Engineer: The target is the BTB domain of human KCTD3: EIVQLNVGGTRFSTSRQTLMWIPDSFFSSLLSGRISTLRDETGAIFIDRDPAAFAPILNFLRTKELDLRG
The starting design is an antibody Fv: VH: EVKLVESGGGLVQPGGSLRLACATSGFTFDYYLMSWVRQPPGKALEWLGFIRIKSKGETTEYSASVKGRFTISRDNSQSSLYLQMNTLRAEDSATYYCARGEDFSLRSAAYWGQGTLVTVSA VL: DIVMTQSPSSLAVSAGEKVTMNCKSSQSLSAGGKKINLLAWYQQKPGQSPKLLIYWDAIRQSGVPDRFTGSGSGTDFALTISSVQAEDLAVYYCKQDLTSHTFGGGTKLEIK

Predicted structure:
Amino acid sequence: EIVQLNVGGTRFSTSRQTLMWIPDSFFSSLLSGRISTLRDETGAIFIDRDPAAFAPILNFLRTKELDLRG
Amino acid sequence: EVKLVESGGGLVQPGGSLRLACATSGFTFDYYLMSWVRQPPGKALEWLGFIRIKSKGETTEYSASVKGRFTISRDNSQSSLYLQMNTLRAEDSATYYCARGEDFSLRSAAYWGQGTLVTVSA
Amino acid sequence: DIVMTQSPSSLAVSAGEKVTMNCKSSQSLSAGGKKINLLAWYQQKPGQSPKLLIYWDAIRQSGVPDRFTGSGSGTDFALTISSVQAEDLAVYYCKQDLTSHTFGGGTKLEIK
Repeated sequence: EIVQLNVGGTRFSTSRQTLMWIPDSFFSSLLSGRISTLRDETGAIFIDRDPAAFAPILNFLRTKELDLRG
Repeated sequence: EVKLVESGGGLVQPGGSLRLACATSGFTFDYYLMSWVRQPPGKALEWLGFIRIKSKGETTEYSASVKGRFTISRDNSQSSLYLQMNTLRAEDSATYYCARGEDFSLRSAAYWGQGTLVTVSA
Repeated sequence: DIVMTQSPSSLAVSAGEKVTMNCKSSQSLSAGGKKINLLAWYQQKPGQSPKLLIYWDAIRQSGVPDRFTGSGSGTDFALTISSVQAEDLAVYYCKQDLTSHTFGGGTKLEIK
């Protein structure tokens, strides 16, 4: 359920379901197995992309999740 | 450093053809959606089309204004994007930009080249 | 094709003022289970290539000052600049990223 991510050397933790809510995106390709899943030395999924681009997305999705639940 | 450089623009007669290139560096080209956008002098931006990443089959989509006349292709081994323009018309005169998709949303154009000017004139 | 209509076509304000410019789509831009709006904003300064400011209606691209804010729902979107600065002189474009991508006609912002 909880996914450990290493985005360009920066660690993030989130639920798999949070990432699967992003339609037609990098994450839909990653989690479907269409993009190679490398892992770092701790077993986190390594994503060779800019962590500064990822952090706002995660915050945005968490805000939307709270709104939906009330 | 992400860098995109368009080339191949110039003067061409109506009905002619031209091939534009976009040389890229500073990122793994294969993993990014790439697009072409043009801007006639003094006018609004116009999206022309994109080509998807390899894991999505490198499929293309085009605006209605260029579909059937323009072809987008990519050469991942050369980190290069191309636009083949056939049956050119005066209204195709514009600065042509290539653009790389945003890291995670893919479809929004996060990085742009400087543009190359195409002039179609009799 | 989805038609994107921007308003106003131009405006002029003094430095320090708040501005809001609007973008309306001919159909909903919401996608996925979280209803994410596939709407982006671009800035084009005179003589320069466009620059991505905001995508998914609300997410600022890295390096974009927080005075730029995107908002909207469904078909009605707005870009707000909370305190306009001289370097914000540009044409601003909205673009839908849902299908056959289309730009709006642009809003020209001038600083008095």
How does it sit?

Analyst: All structures and binding effects here are computed, not measured. H: and L: mark the antibody's heavy and light chains, each numbered sequentially; unprefixed residues are the target's.

In CDR-H3, H:Phe104 nestles among Phe26, Ala53, Phe54 and Ile57 and makes a backbone hydrogen bond with Phe26. H:Arg107 and H:Lys56 form salt bridges with Asp24, while H:Tyr31, H:Tyr32 and H:Asp103 hydrogen-bond to Arg49. The light chain's CDR-L1 and CDR-L2 cover Trp21, Ile22, Ile57 and Phe60.

Engineer: The first candidate is L:K34R. What does it do?

Analyst: L:Lys34 lies against Trp21 and Leu68. With arginine, predicted binding is essentially unchanged, and the start remains the incumbent. The new side chain only grazes those residues, so their contact with this position seems to matter little here.

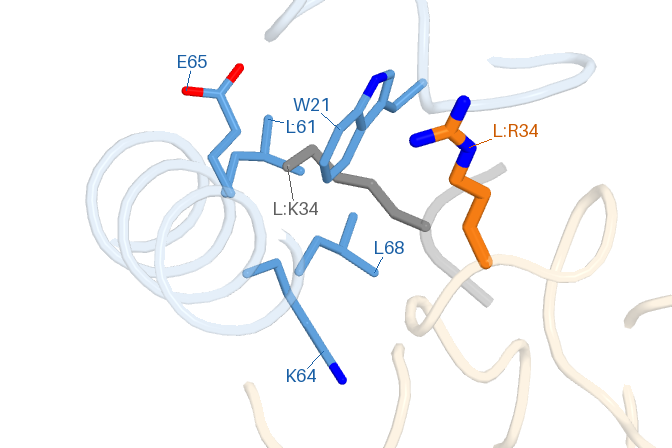
L:K34R near Trp21 and Leu68, with the old side chain gray, the new one orange and target residues blue. Throughout, dashed lines are the polar contacts of just the one model drawn; a bond that most other predictions lack is treated as absent in the text.

Engineer: What about L:I59A?

Analyst: L:Ile59, in CDR-L2, rests on Ile57 and Phe60. The mutation is predicted to impair binding and is dropped. The antibody has no reliable placement, plausibly because a methyl group cannot cover that hydrophobic patch.

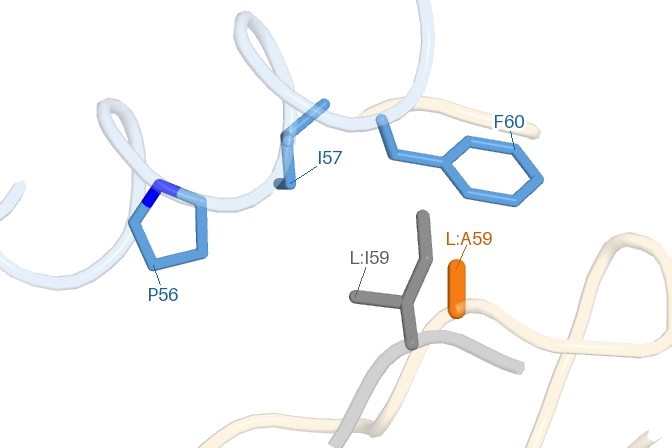
L:I59A beside Pro56, Ile57 and Phe60.

Engineer: And H:I53N+H:S108T+L:A31P?

Analyst: H:Ile53 brushes Ser29, L:Ala31 brushes Pro23, and H:Ser108 has no consistent partner. This candidate ranks lower and is set aside. Its binding mode is uncertain. Proline might constrain CDR-L1 awkwardly, but the mutations cannot be separated.

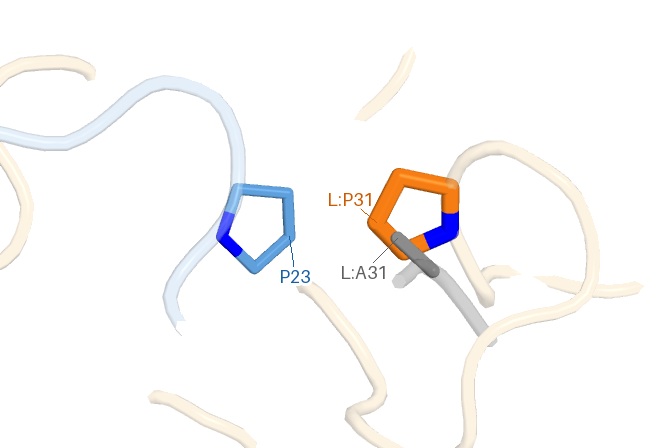
L:A31P near Pro23, laid onto the earlier design's pose.

Engineer: How does H:I53N+L:I36A+L:A58D fare?

Analyst: Besides H:Ile53's light touch on Ser29, L:Ile36 leans on Phe60 and L:Ala58 just reaches it. The combination is predicted to improve binding and becomes the incumbent.

H:Asn53 hydrogen-bonds to Ser29, L:Ala36 fits against Trp21, Phe60 and Lys64, and L:Asp58 forms a salt bridge with Lys64. The heavy chain gains contacts around Pro23 and Asp24, while its CDR-H1 tyrosines leave Arg49. New polar partners and a closer fit may both contribute, though this candidate cannot apportion the credit.

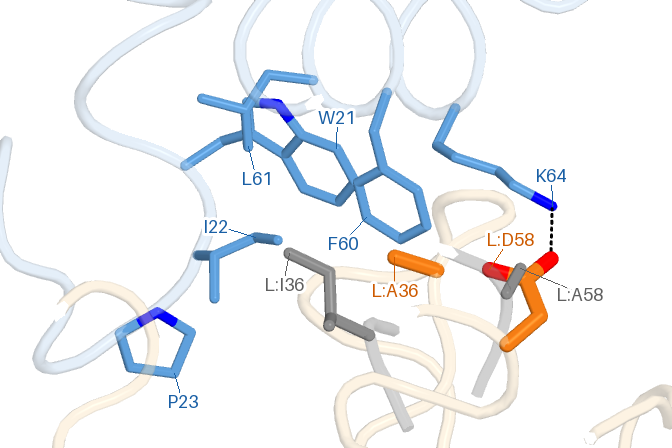
L:I36A+L:A58D with Trp21, Phe60 and Lys64.

Engineer: What happens with L:D97E?

Analyst: L:Asp97, in CDR-L3, makes no lasting contact with the target. The candidate ranks higher, so the mutation is kept. Glutamate finds no partner either, and L:Trp56 loses a contact with Leu61. The contacts do not explain the gain.

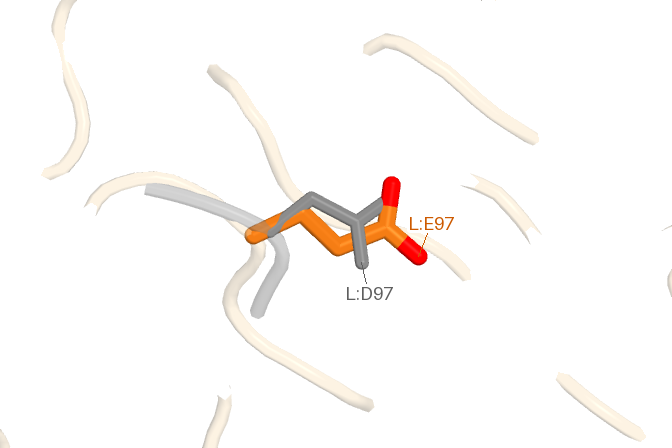
L:D97E, with no target residue close enough to draw.

Engineer: And H:D103Q?

Analyst: In the incumbent, H:Asp103 only skims Phe26 and Arg49. Glutamine is expected to help and is carried forward. It too skims Phe26, but elsewhere L:Gly33 and L:Lys35 gain backbone hydrogen bonds with the backbones of Leu68 and Leu66. The benefit may be indirect, through how the whole antibody sits.

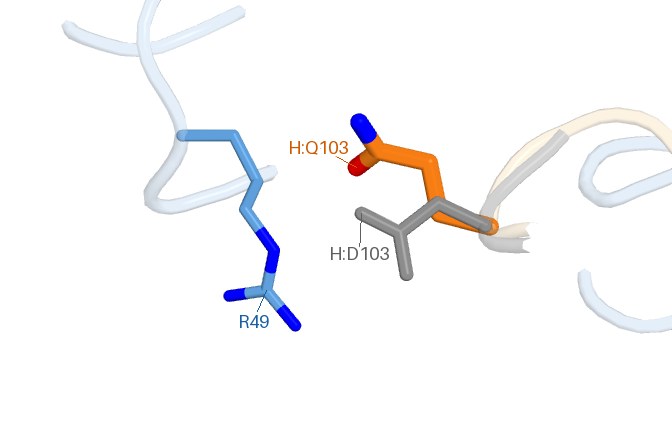
H:D103Q beside Arg49.

Engineer: Take H:S55A+H:K56M+L:I59L+L:T99S.

Analyst: H:Ser55 hydrogen-bonds to Ser29 and Ser32 and touches Ile35. H:Lys56 pairs with Asp24 and hydrogen-bonds to Ser28. L:Ile59 rests on Phe60, and L:Thr99 has no stable contact. Together, the mutations are predicted to stabilize the complex, giving a new incumbent.

H:Ala55 tucks against Ser29 and Ile35, its backbone bonding to Ser32 and Arg34. H:Met56 lies on Ser29, L:Leu59 keeps Phe60, and L:Ser99 stays uninvolved. Nonpolar contact, and one less positive charge near Arg34, might outweigh the lost salt bridge, but no mutation is isolated.

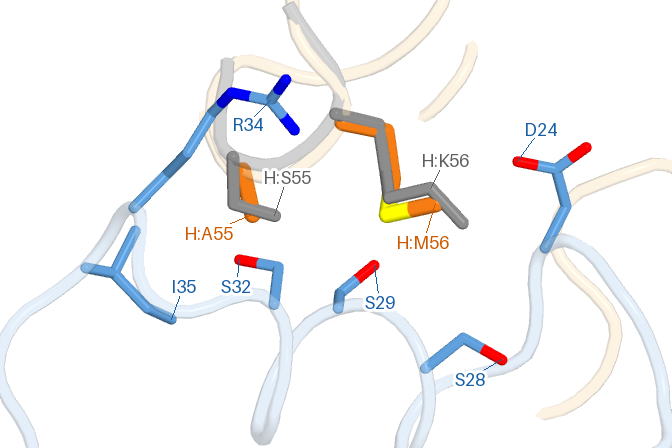
H:S55A+H:K56M among Asp24, Ser29, Ser32, Arg34 and Ile35.

Engineer: What does L:A36I do?

Analyst: It restores the starting residue where L:Ala36 meets Trp21 and Phe60. The result is a far poorer predicted binder, so alanine stays. Isoleucine reaches Ile22, Phe60 and Lys64, but L:Lys35 loses its backbone bonds to Lys64 and Leu66, and L:Lys34 leaves Glu65. The extra bulk probably props CDR-L1 away from the target's backbone.

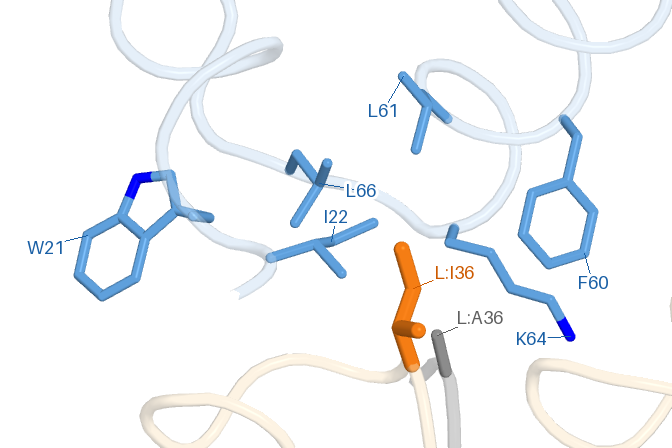
L:A36I among Trp21, Ile22, Phe60 and Lys64.

Engineer: How about H:L33P+H:A55W+L:S30D+L:A31N?

Analyst: H:Leu33 contacts Asp24, H:Ala55 sits by Ser29 and Ile35, L:Ser30 grazes Leu68, and L:Ala31 meets Trp21. This set is predicted to impair binding severely and is discarded. No dependable arrangement emerges. Tryptophan may overfill the space at H:55, although the proline or the polar substitutions could also be responsible.

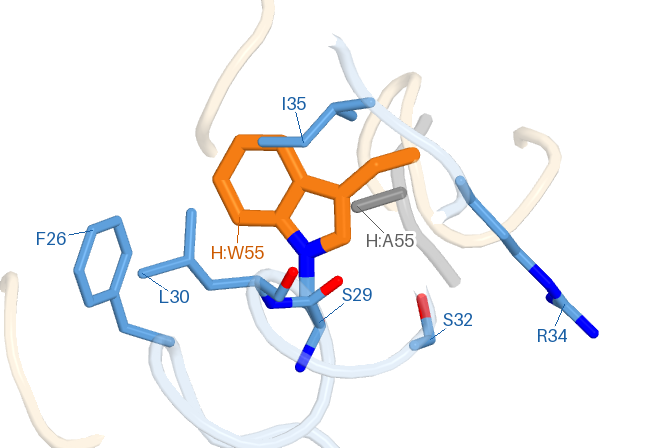
H:A55W with Ser29, Ser32, Arg34 and Ile35.

Engineer: What comes of H:R52I?

Analyst: H:Arg52, in CDR-H2, lies against Asp24 and forms a salt bridge with it. The candidate ranks far lower, so arginine is retained. The variant cannot be placed with confidence. Isoleucine offers a carboxylate neither charge nor hydrogen bonds, which suggests this pairing anchors the complex.

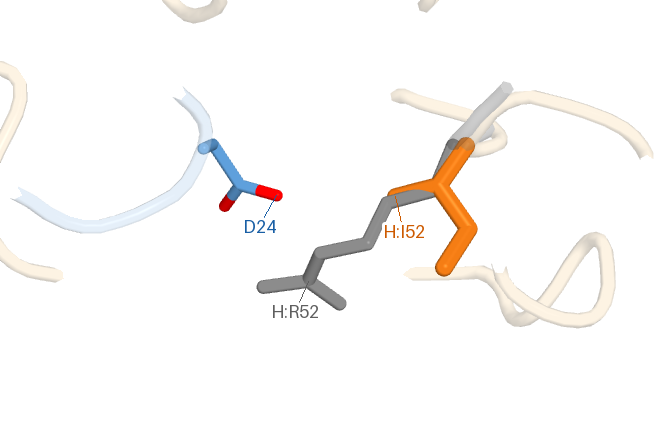
H:R52I beside Asp24, laid onto the earlier design's pose.

Engineer: And L:A36V?

Analyst: This again replaces the alanine facing Trp21 and Phe60. Valine is expected to hurt badly and is not adopted. It keeps both contacts and adds Ile22 and Lys64, yet L:Lys35 loses its backbone bond to Lys64, L:Lys34 leaves Glu65, and H:Ala55 leaves Ile35. As with isoleucine, a branched side chain seems to gain local contact at its neighbors' expense.

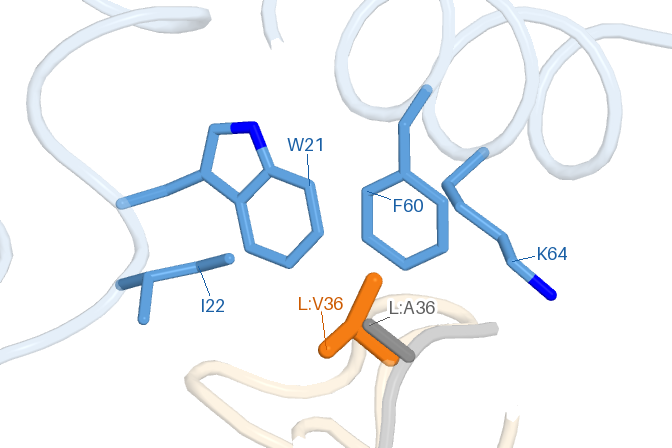
L:A36V with Trp21, Ile22, Phe60 and Lys64.

Engineer: Where does L:S30D+L:K34Q+L:L59I land?

Analyst: L:Ser30 brushes Leu68, and L:Leu59 covers Phe60. L:Lys34 now lies against Trp21 and Glu65 and forms a salt bridge with Asp67. The candidate ranks much lower, and the incumbent stands.

L:Gln34 touches Trp21 and Leu68 without the salt bridge, L:Asp30 has no regular partner, and L:Ile59 still meets Phe60. L:Lys35 lets go of Lys64, and L:Ala31 of Trp21. Making the loop more negative near Glu65 and Asp67 is a plausible cause, though no mutation is tested alone.

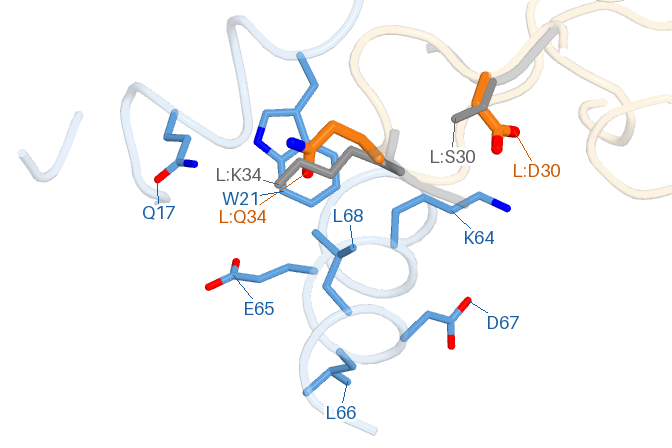
L:K34Q+L:S30D near Trp21, Glu65, Asp67 and Leu68.

Engineer: What about L:D58W?

Analyst: L:Asp58 holds the salt bridge with Lys64. Tryptophan is predicted to destabilize the complex greatly, so aspartate stays. The ring settles on Phe60, but the bridge disappears and L:Lys35 loses its hold on Leu66. Aromatic contact apparently cannot replace the charge pair, and the bulk may disturb CDR-L1.

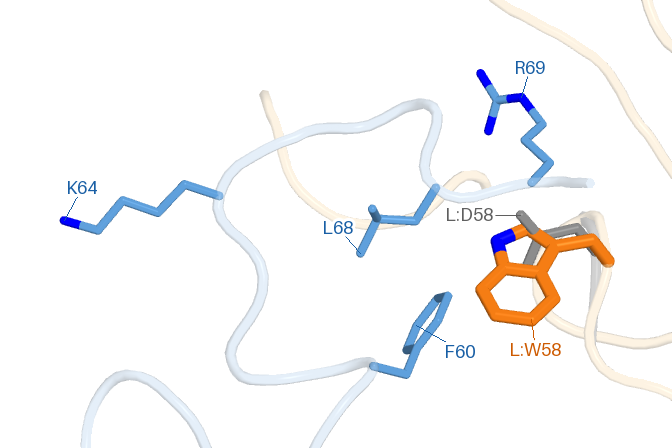
L:D58W beside Phe60 and Lys64.

Engineer: And H:M56L?

Analyst: H:Met56 rests on Ser29. The candidate ranks about level with the incumbent, which keeps its place. Leucine touches Ser29 and also Asp24, suggesting that either medium-sized nonpolar side chain suits the site.

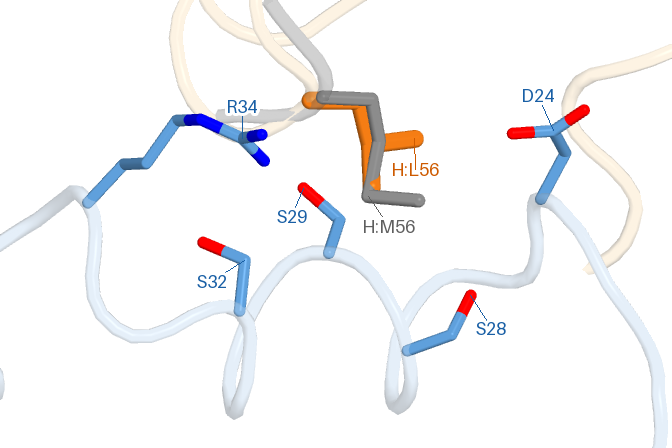
H:M56L near Asp24 and Ser29.

Engineer: How does L:G33D+L:Y55F+L:D58S+L:L59S do?

Analyst: L:Gly33 makes a backbone bond with Leu68, and the framework residue L:Tyr55 skims Ile57. L:Asp58 pairs with Lys64, and L:Leu59 covers Phe60. This is a much poorer predicted binder and is not kept.

L:Phe55 and L:Trp56 gain contact with Ile57, but L:Asp33 merely grazes Leu68, and both serines hardly reach Phe60. The salt bridge goes, as does L:Lys35's grip on Lys64. The losses fit the earlier results at L:58 and L:59, without identifying one cause.

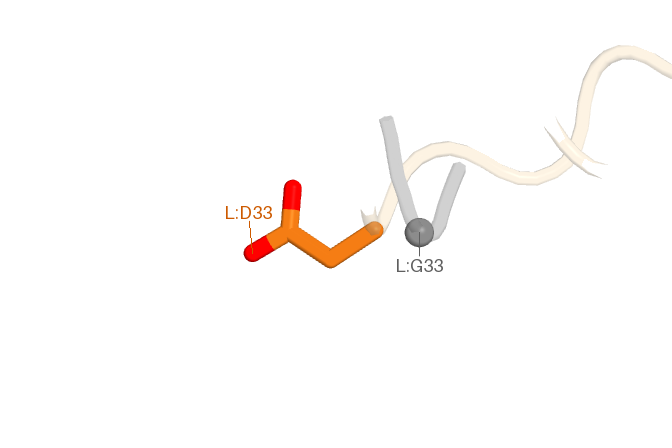
L:G33D, with no target residue close enough to draw.

Engineer: Consider H:K54H+H:F104P+L:G33S+L:A36G.

Analyst: H:Lys54 brushes Arg34, while H:Phe104 sits among Phe26, Ala53, Phe54 and Ile57 and bonds to Phe26's backbone. L:Gly33 bonds to Leu68, and L:Ala36 meets Trp21 and Phe60. The set is expected to hurt greatly and is dropped. Its placement is unresolved. Proline lacks both the aromatic ring and a backbone NH, making H:F104P a natural suspect, but the others may contribute.

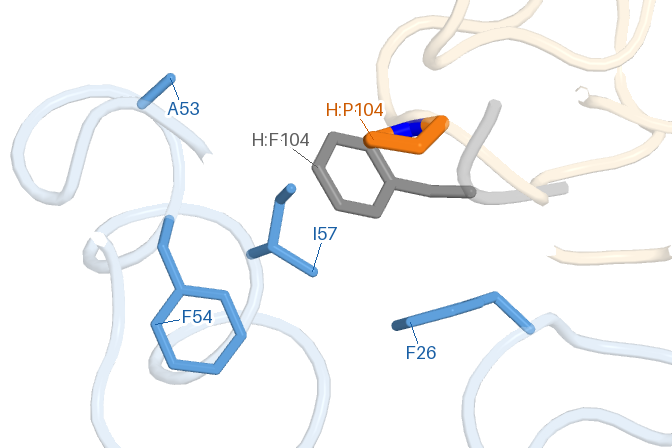
H:F104P among Phe26, Ala53, Phe54 and Ile57.

Engineer: And H:R52I+L:K34R+L:D58N?

Analyst: The old residues form salt bridges with Asp24, Asp67 and Lys64, respectively. The candidate ranks far below the incumbent and is set aside, with no trustworthy binding geometry. H:R52I is very damaging on its own and could account for this, so little can be inferred about the other mutations.

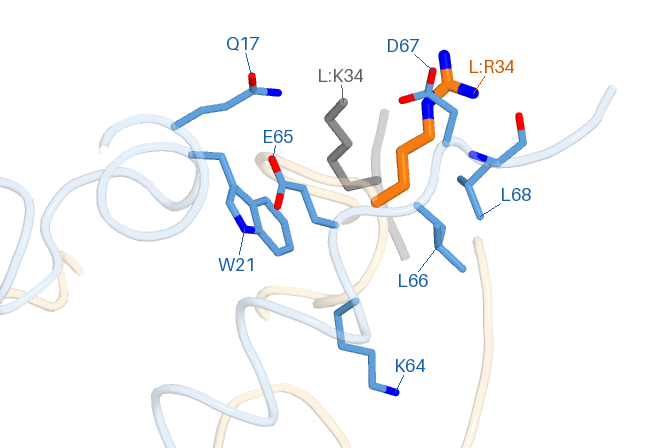
L:K34R near Trp21, Glu65 and Asp67, laid onto the earlier design's pose.

Engineer: Which design comes out best overall?

Analyst: The one carrying H:I53N+H:S55A+H:K56M+H:D103Q+L:I36A+L:A58D+L:I59L+L:D97E+L:T99S: VH: EVKLVESGGGLVQPGGSLRLACATSGFTFDYYLMSWVRQPPGKALEWLGFIRNKAMGETTEYSASVKGRFTISRDNSQSSLYLQMNTLRAEDSATYYCARGEQFSLRSAAYWGQGTLVTVSA VL: DIVMTQSPSSLAVSAGEKVTMNCKSSQSLSAGGKKANLLAWYQQKPGQSPKLLIYWDDLRQSGVPDRFTGSGSGTDFALTISSVQAEDLAVYYCKQELSSHTFGGGTKLEIK
It is a far better predicted binder than the start, and its interface is modelled with confidence.

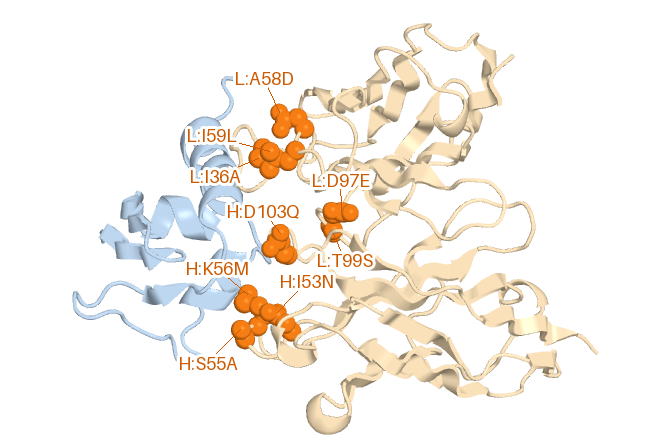
The whole final complex, with the target pale blue, the binder pale orange and side chains that differ from the start as orange spheres.

Engineer: So what does this target want from a binder?

Analyst: The predictions favor hydrophobic cover flanked by matched charges. H:Phe104 supplies an aromatic ring to the Phe26, Phe54 and Ile57 patch, though it is never changed alone. Phe60 takes L:Trp56 and a sizeable aliphatic residue at L:59. Asp24 pairs with H:Arg52 and H:Arg107, Lys64 with L:Asp58, and Asp67 with L:Lys34. Single mutations support H:Arg52 and L:Asp58 most directly.

They also favor alanine at L:36, which appears to let CDR-L1 bond to the target's backbone from Lys64 to Leu68. Near Ser29, the preferred design has asparagine at H:53, alanine at H:55 and methionine at H:56, where leucine does about as well. H:Gln103, which hydrogen-bonds to Arg49 in the final model, and L:Glu97 are each favored over aspartate for less clear reasons.

The changes to avoid, on these predictions, are branched bulk at L:36, a very small side chain at L:59, and trading the charge at H:52 or L:58 for hydrophobic surface.